Scientist: The target is an Hpt domain-containing protein from Derxia: MLSRDNPPVFDPAALDRLRIPVGAGQVPLVVTTLRLFIETTPKLANDVIRGLRDGDVDTTRLAAHTLKSNSAIVGAEALAALARDIELKARDGKLESAVASRFEKLYAESVAKLVGALADESRKAGIG

The starting minibinder is: SEEEREEEVEELYENGELPEEPYYRFQRLKEALREARGNPQLRAVVRMRYDQFVDQVEDGTADNEETFAKVEEIINRVEHYVEQNQ

This is the structural model for those sequences.
């Protein structure tokens, strides 16, 4: 039996916390949340990548902090873990510009899985 | 910081760079964040919309019907939550 020592790129169980009852005619919270993540995080990801490359501690810290929280909510666990590490190192003034390429690849992989999850959740809800 | 972002929006409004309609919605989103504090999942969703809206304010692209409709959707969800938890 193997433990989960490394967070997965996407853990769909996180979405269960977003399947709370909504009012009649309201879009399910899980769909709204996935849409918002996909809409809002490109700017955050760009800020992290440029901040790492440019040595911009404050931009990197703030963007990583937000991305960590948002990623955990949608089950992007590997991205949340990397964002946490980046945030902590930025707090210490210890940016690692070499991480930018790895972060960029993980972000792209994470979004691809979440786009698929959004499509599945939208079909279940009948909203396309 | 959150305080710095709020101060930047207030400054834009005071300088005449932010119209009334997006400023009103900024204030409603701030209230919605406070009202959602008892539900972490809802608060997180409100926070995502708030951050996106503030980005649009700072970019000068917040004053439009599509953006307002997205803000209203989140505010209505919080109002429903508050009504159900009184």
């Amino acid at each position: 039996m193997l433990s989960r020592d490394n967070p997965p790129v996407f853990d769909p169980a996180a979405l269960d916390r977003l399947r709370i009852p909504v009012g009649a005619g309201q879009v399910p919270l899980v769909v709204t949340t996935l849409r918002l993540f996909i809409e809002t995080t490109p700017k955050l990801a760009n800020d992290v990548i440029r901040g790492l490359r440019d040595g911009d501690v404050d931009t990197t810290r703030l963007a990583a902090h937000t991305l960590k929280s948002n990623s955990a909510i949608v089950g992007a666990e590997a991205l949340a873990a990397l964002a946490r590490d980046i945030e902590l190192k930025a707090r210490d003034g210890k940016l690692e510009s070499a991480v930018a390429s790895r972060f960029e690849k993980l972000y792209a992989e994470s979004v691809a899985k979440l786009v698929g999850a959004l499509a599945d959740e939208s079909r279940k809800a009948g909203i396309g | 910081s959150e305080e710095e972002r709020e101060e930047e929006v207030e400054e834009l409004y005071e300088n005449g760079e932010l119209p009334e309609e997006p400023y009103y919605r900024f204030q409603r989103l701030k209230e919605a964040l406070r009202e959602a504090r008892g539900n972490p999942q809802l608060r997180a969703v409100v926070r995502m919309r708030y951050d996106q809206f503030v980005d649009q304010v700072e970019d000068g692209t917040a004053d439009n019907e599509e953006t307002f409709a997205k803000v209203e959707e989140i505010i209505n969800r919080v109002e429903h939550y508050v009504e159900q938890n009184q």

All structures and outcomes here are computed, not measured. What does I74W do in the binder's fourth helix?

Colleague: Predicted affinity decreases sharply. Ile74 only grazes target Thr32 and Leu36, and the mutant cannot be placed reliably. Tryptophan may be too bulky here.

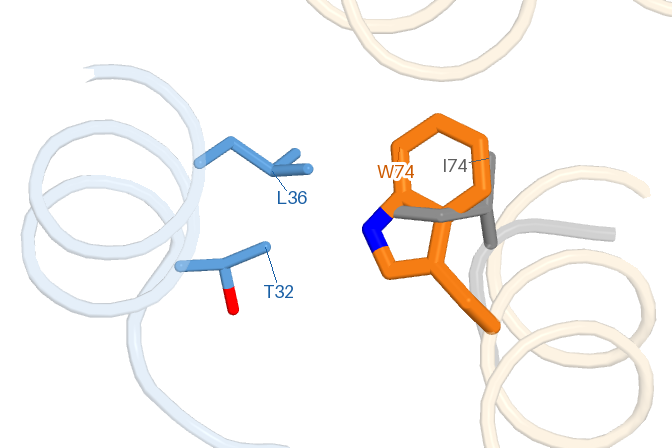
I74W overlaid on the parent's pose near target Thr32 and Leu36, with the old side chain gray, the new one orange and target residues blue. Each close-up shows one of several predicted models, with close polar atoms joined by dashes; a bond that most other predictions lack is treated as absent in the text.

Scientist: What about A44V, R49W and K70R together?

Colleague: The calculation strongly disfavors them. In the parent, Ala44 touches target Ile73, Arg49 lies against target Leu36, and both Arg49 and Lys70 form salt bridges with target Glu39. The mutant has no dependable pose, and no single mutation can be blamed.

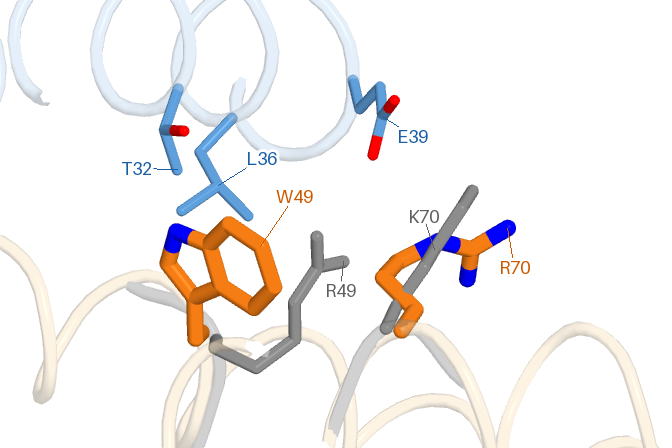
R49W and K70R overlaid on the parent's pose, with target Thr32, Leu36 and Glu39.

Scientist: And A44R alone, in helix 3?

Colleague: The score is essentially unchanged. Arginine keeps alanine's contact with target Ile73, presumably through its nonpolar stem, and binder Met48 gains target Phe37. A long side chain fits without evident benefit.

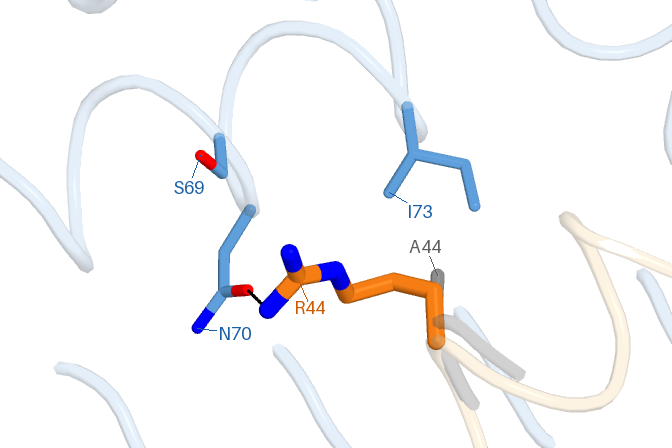
A44R with target Ser69, Asn70 and Ile73.

Scientist: Next door, V45M?

Colleague: It is inferior by the score. Val45 rests against target Leu29 and Thr33. Methionine keeps Leu29 but trades Thr33 for Thr32 and Leu36, suggesting that a compact residue suits this spot better.

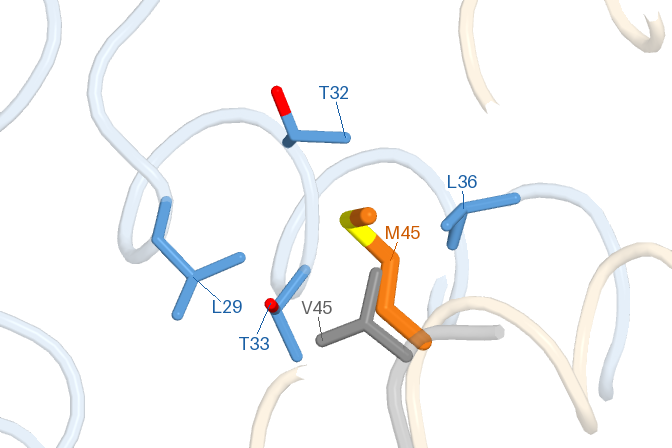
V45M with target Leu29, Thr32, Thr33 and Leu36.

Scientist: How does N39S fare, in a binder loop?

Colleague: The calculation is indifferent. Asn39 just brushes target Ile20 and serine makes no lasting contact, so little appears to be lost.

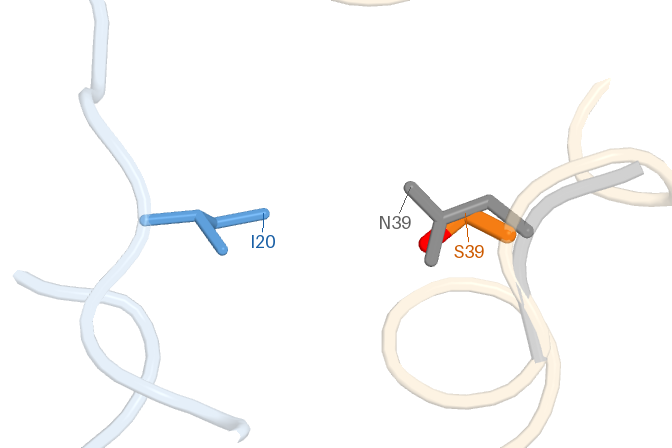
N39S near target Ile20.

Scientist: What happens with Q41F in helix 3?

Colleague: Predicted affinity stays about level, although the binder sits differently. Gln41 lies against target Arg17 and Leu18, whereas phenylalanine meets target Thr33, Leu36, Phe37, Asn70 and Ile73. That largely nonpolar patch plausibly suits a ring, but the rearrangement brings no net gain.

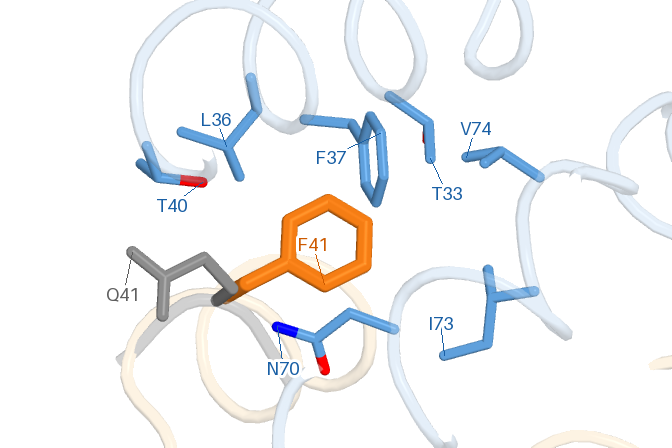
Q41F with the parent overlaid on the new pose, among target residues including Leu36, Phe37 and Ile73.

Scientist: And G38E, back in the loop?

Colleague: It scores much like the parent. Neither glycine nor glutamate stays in contact with the target, which probably explains why the charge hardly matters.

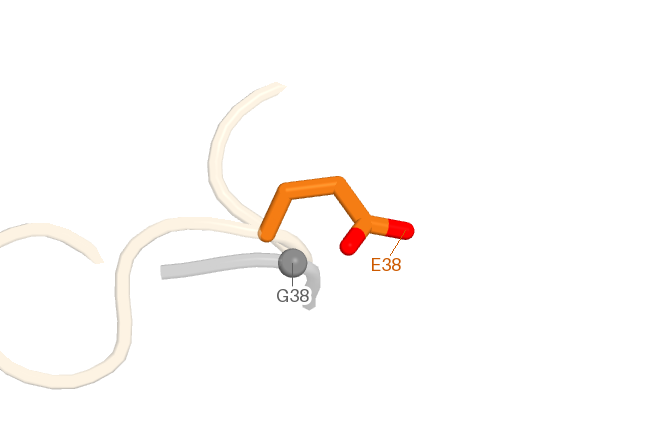
G38E, with no target residue close enough to draw.

Scientist: What does D51G do in helix 3?

Colleague: Predicted affinity holds steady. Glycine gives up aspartate's faint contact with target Thr66, which seems dispensable.

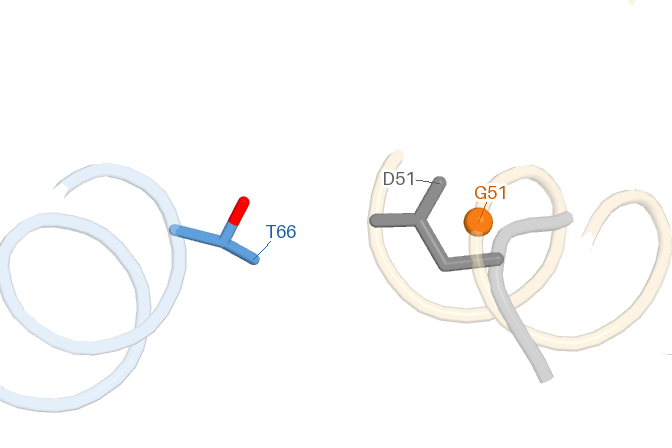
D51G near target Thr66.

Scientist: How about R49A, in the same helix?

Colleague: It is favored by the calculation and becomes the parent. Alanine keeps arginine's contact with target Leu36 but loses the salt bridge to target Glu39, while binder Lys70 comes near the like-charged target Arg35. These contacts don't explain the gain, but that salt bridge appears unnecessary.

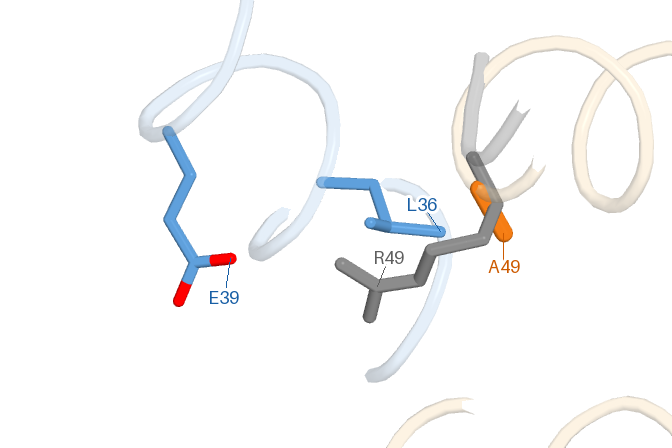
R49A with target Leu36 and Glu39.

Scientist: And N76F in helix 4?

Colleague: The score hardly moves. Asn76 has a backbone hydrogen bond with target Gln26, and phenylalanine finds no stable contact, so that bond seems to contribute little.

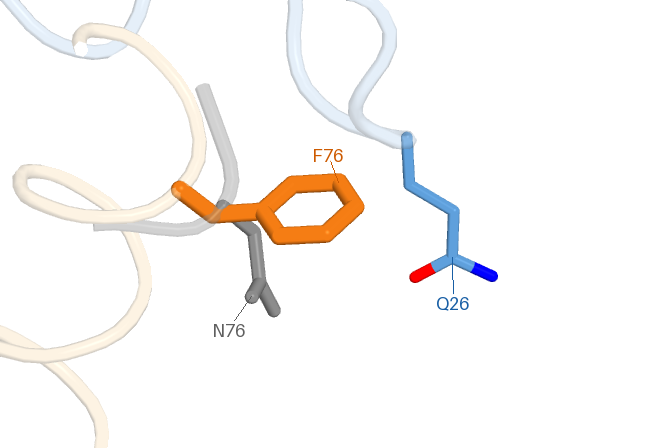
N76F near target Gln26.

Scientist: Further along, H80Y?

Colleague: Predicted affinity increases, and the mutation is kept. His80 lies against Val22 and Gly23 in a target loop, hydrogen-bonding to the Gly23 backbone. Tyrosine touches both and adds target Pro21. Its larger ring probably covers the loop better, and aromatic rings often pair well with proline.

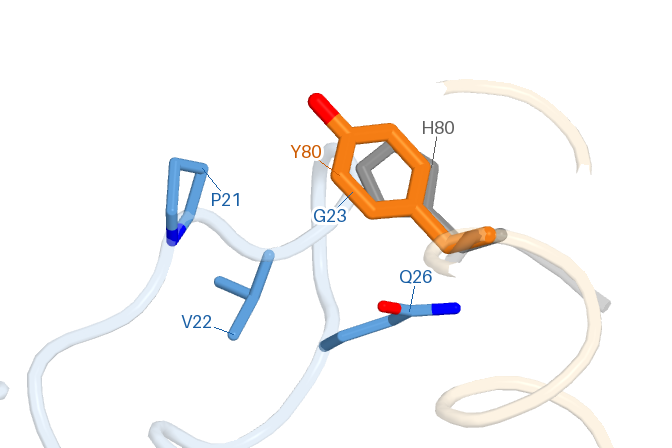
H80Y with target Pro21, Val22, Gly23 and Gln26.

Scientist: What about K70E, also in helix 4?

Colleague: It is far inferior by the score. Lysine's salt bridge with target Glu39 gives way to two neighboring negative charges, and their repulsion is the likely cause. Binder Asn76 also loses its bond to target Gln26.

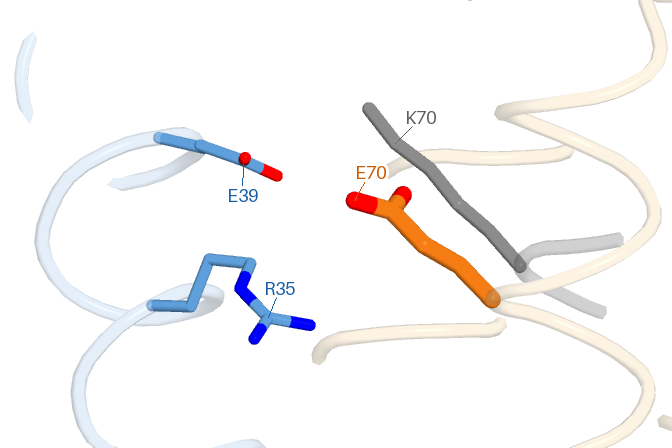
K70E with target Arg35 and Glu39.

Scientist: And I74K?

Colleague: The calculation favors it, making it the new parent. Where isoleucine skims target Thr32 and Leu36, lysine lies against Leu36 and forms a salt bridge with target Glu39. A slender, flexible chain with a positive tip may fit where tryptophan does not.

Other contacts shift too. Binder Met48 gains target Phe37, and binder Arg77 meets target Thr32 while nearing the like-charged Arg35. Binder Glu73 loses its bonds to target Thr32 and Arg35, and binder Asn76 its bond to target Gln26.

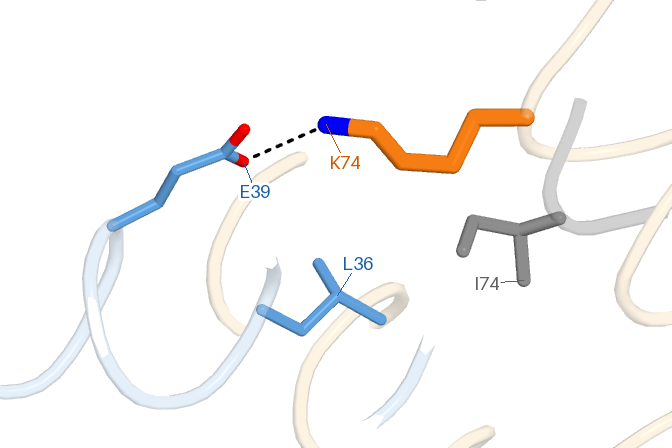
I74K with the parent overlaid on the new pose, beside target Leu36 and Glu39.

Scientist: What does N39Y do in the loop?

Colleague: Predicted affinity decreases steeply. Neither residue holds a contact with the target, so the effect seems indirect. Binder Lys74 loses target Leu36 and Glu39, and binder Arg77 leaves target Thr32. Binder Arg77, Tyr80 and Tyr81 gain contacts with the target loop, apparently without compensating. Why tyrosine causes this when serine is neutral is unclear.

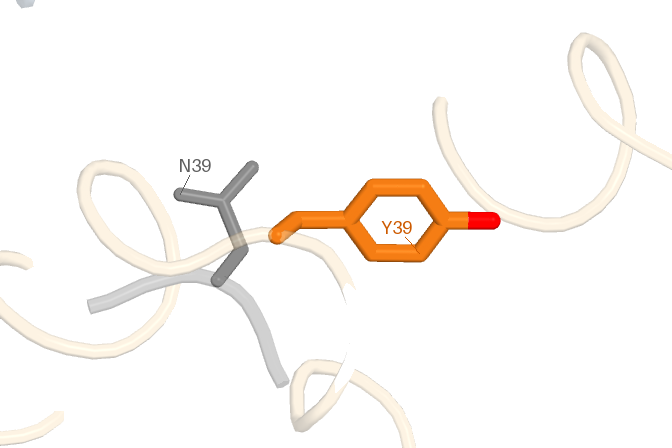
N39Y, with no target residue within drawing range.

Scientist: How does M48F fare in helix 3?

Colleague: It is heavily disfavored by the calculation. Met48 nestles against target Leu36, Phe37 and Asn70, while the mutant's placement is uncertain. A rigid ring may not fit a space to which flexible methionine adapts.

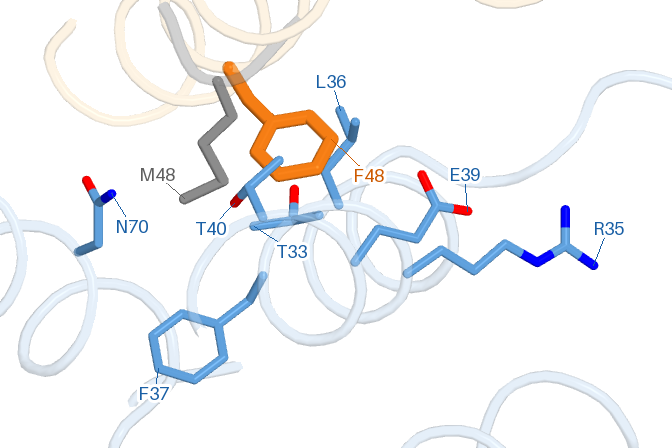
M48F overlaid on the parent's pose, among target residues including Leu36, Phe37 and Asn70.

Scientist: What about V45S, E65P and R77Q together?

Colleague: This mutant is superior by the score, and all three are kept. Val45 touches target Leu29 and Thr33; serine keeps only Thr33 but adds a hydrogen bond to it. Position 65, in helix 4, has no persistent target contact before or after. Arg77 lies against target Val27 and Thr32, near Arg35. Glutamine removes that likely repulsion, touches target Leu29, and hydrogen-bonds to Thr32 and the Val27 backbone.

Elsewhere, binder Met48, Ala49 and Glu73 gain target Thr33, Leu36 and Val27, respectively. Binder Lys74 loses target Leu36 and Glu39, and binder Tyr80 loses a hydrogen bond to the target's Gly23 backbone. No mutation can be credited individually.

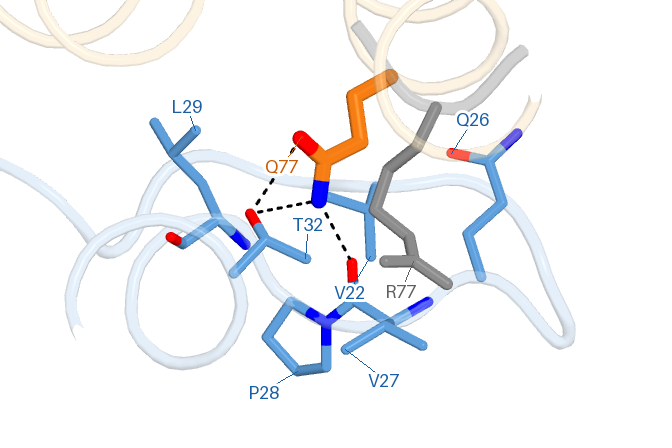
R77Q with the parent overlaid on the new pose, among target residues including Val27, Leu29 and Thr32.

Scientist: Which design is best overall?

Colleague: That one, carrying V45S, R49A, E65P, I74K, R77Q and H80Y. It is far superior to the start by the score, with a confidently predicted interface: SEEEREEEVEELYENGELPEEPYYRFQRLKEALREARGNPQLRASVRMAYDQFVDQVEDGTADNPETFAKVEEKINQVEYYVEQNQ

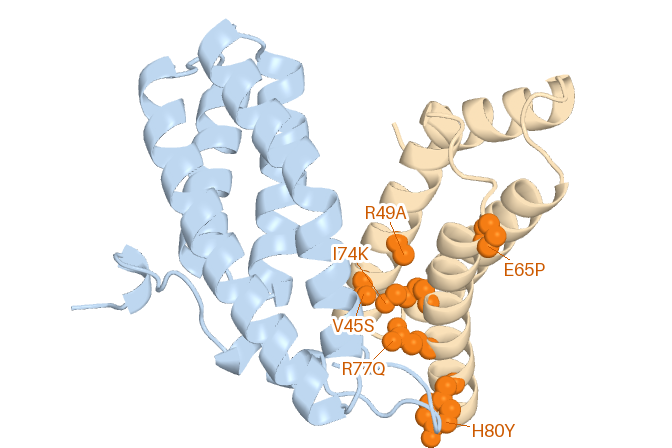
The final complex, with the target pale blue, the binder pale orange and side chains that differ from the start as orange spheres.

Scientist: So what does this target want from a binder?

Colleague: The predictions favor an interface carried by binder helices 3 and 4. In helix 3, they favor flexible Met48 against target Leu36 and Phe37, flanked by small residues: Ser45 at target Thr33 and Ala49 at target Leu36. Binder Gln41, Leu42 and Ala44 cover target Leu18, Ile20 and Ile73, while binder Gln52 hydrogen-bonds to target Glu39.

In helix 4, they favor positive Lys70 opposite target Glu39, with Glu73 pairing with target Arg35. Lysine suits position 74, although it ends up bonding to target Thr32 rather than Glu39. Neutral, polar Gln77 suits target Thr32 and the Val27 backbone, and aromatic Tyr80 covers the target loop at Pro21 to Gly23. Support for Ser45 and Gln77 comes only from their combined mutant.

On the binder, the predictions argue against a negative charge at 70, methionine at 45, and large rings at 39, 48 and 74.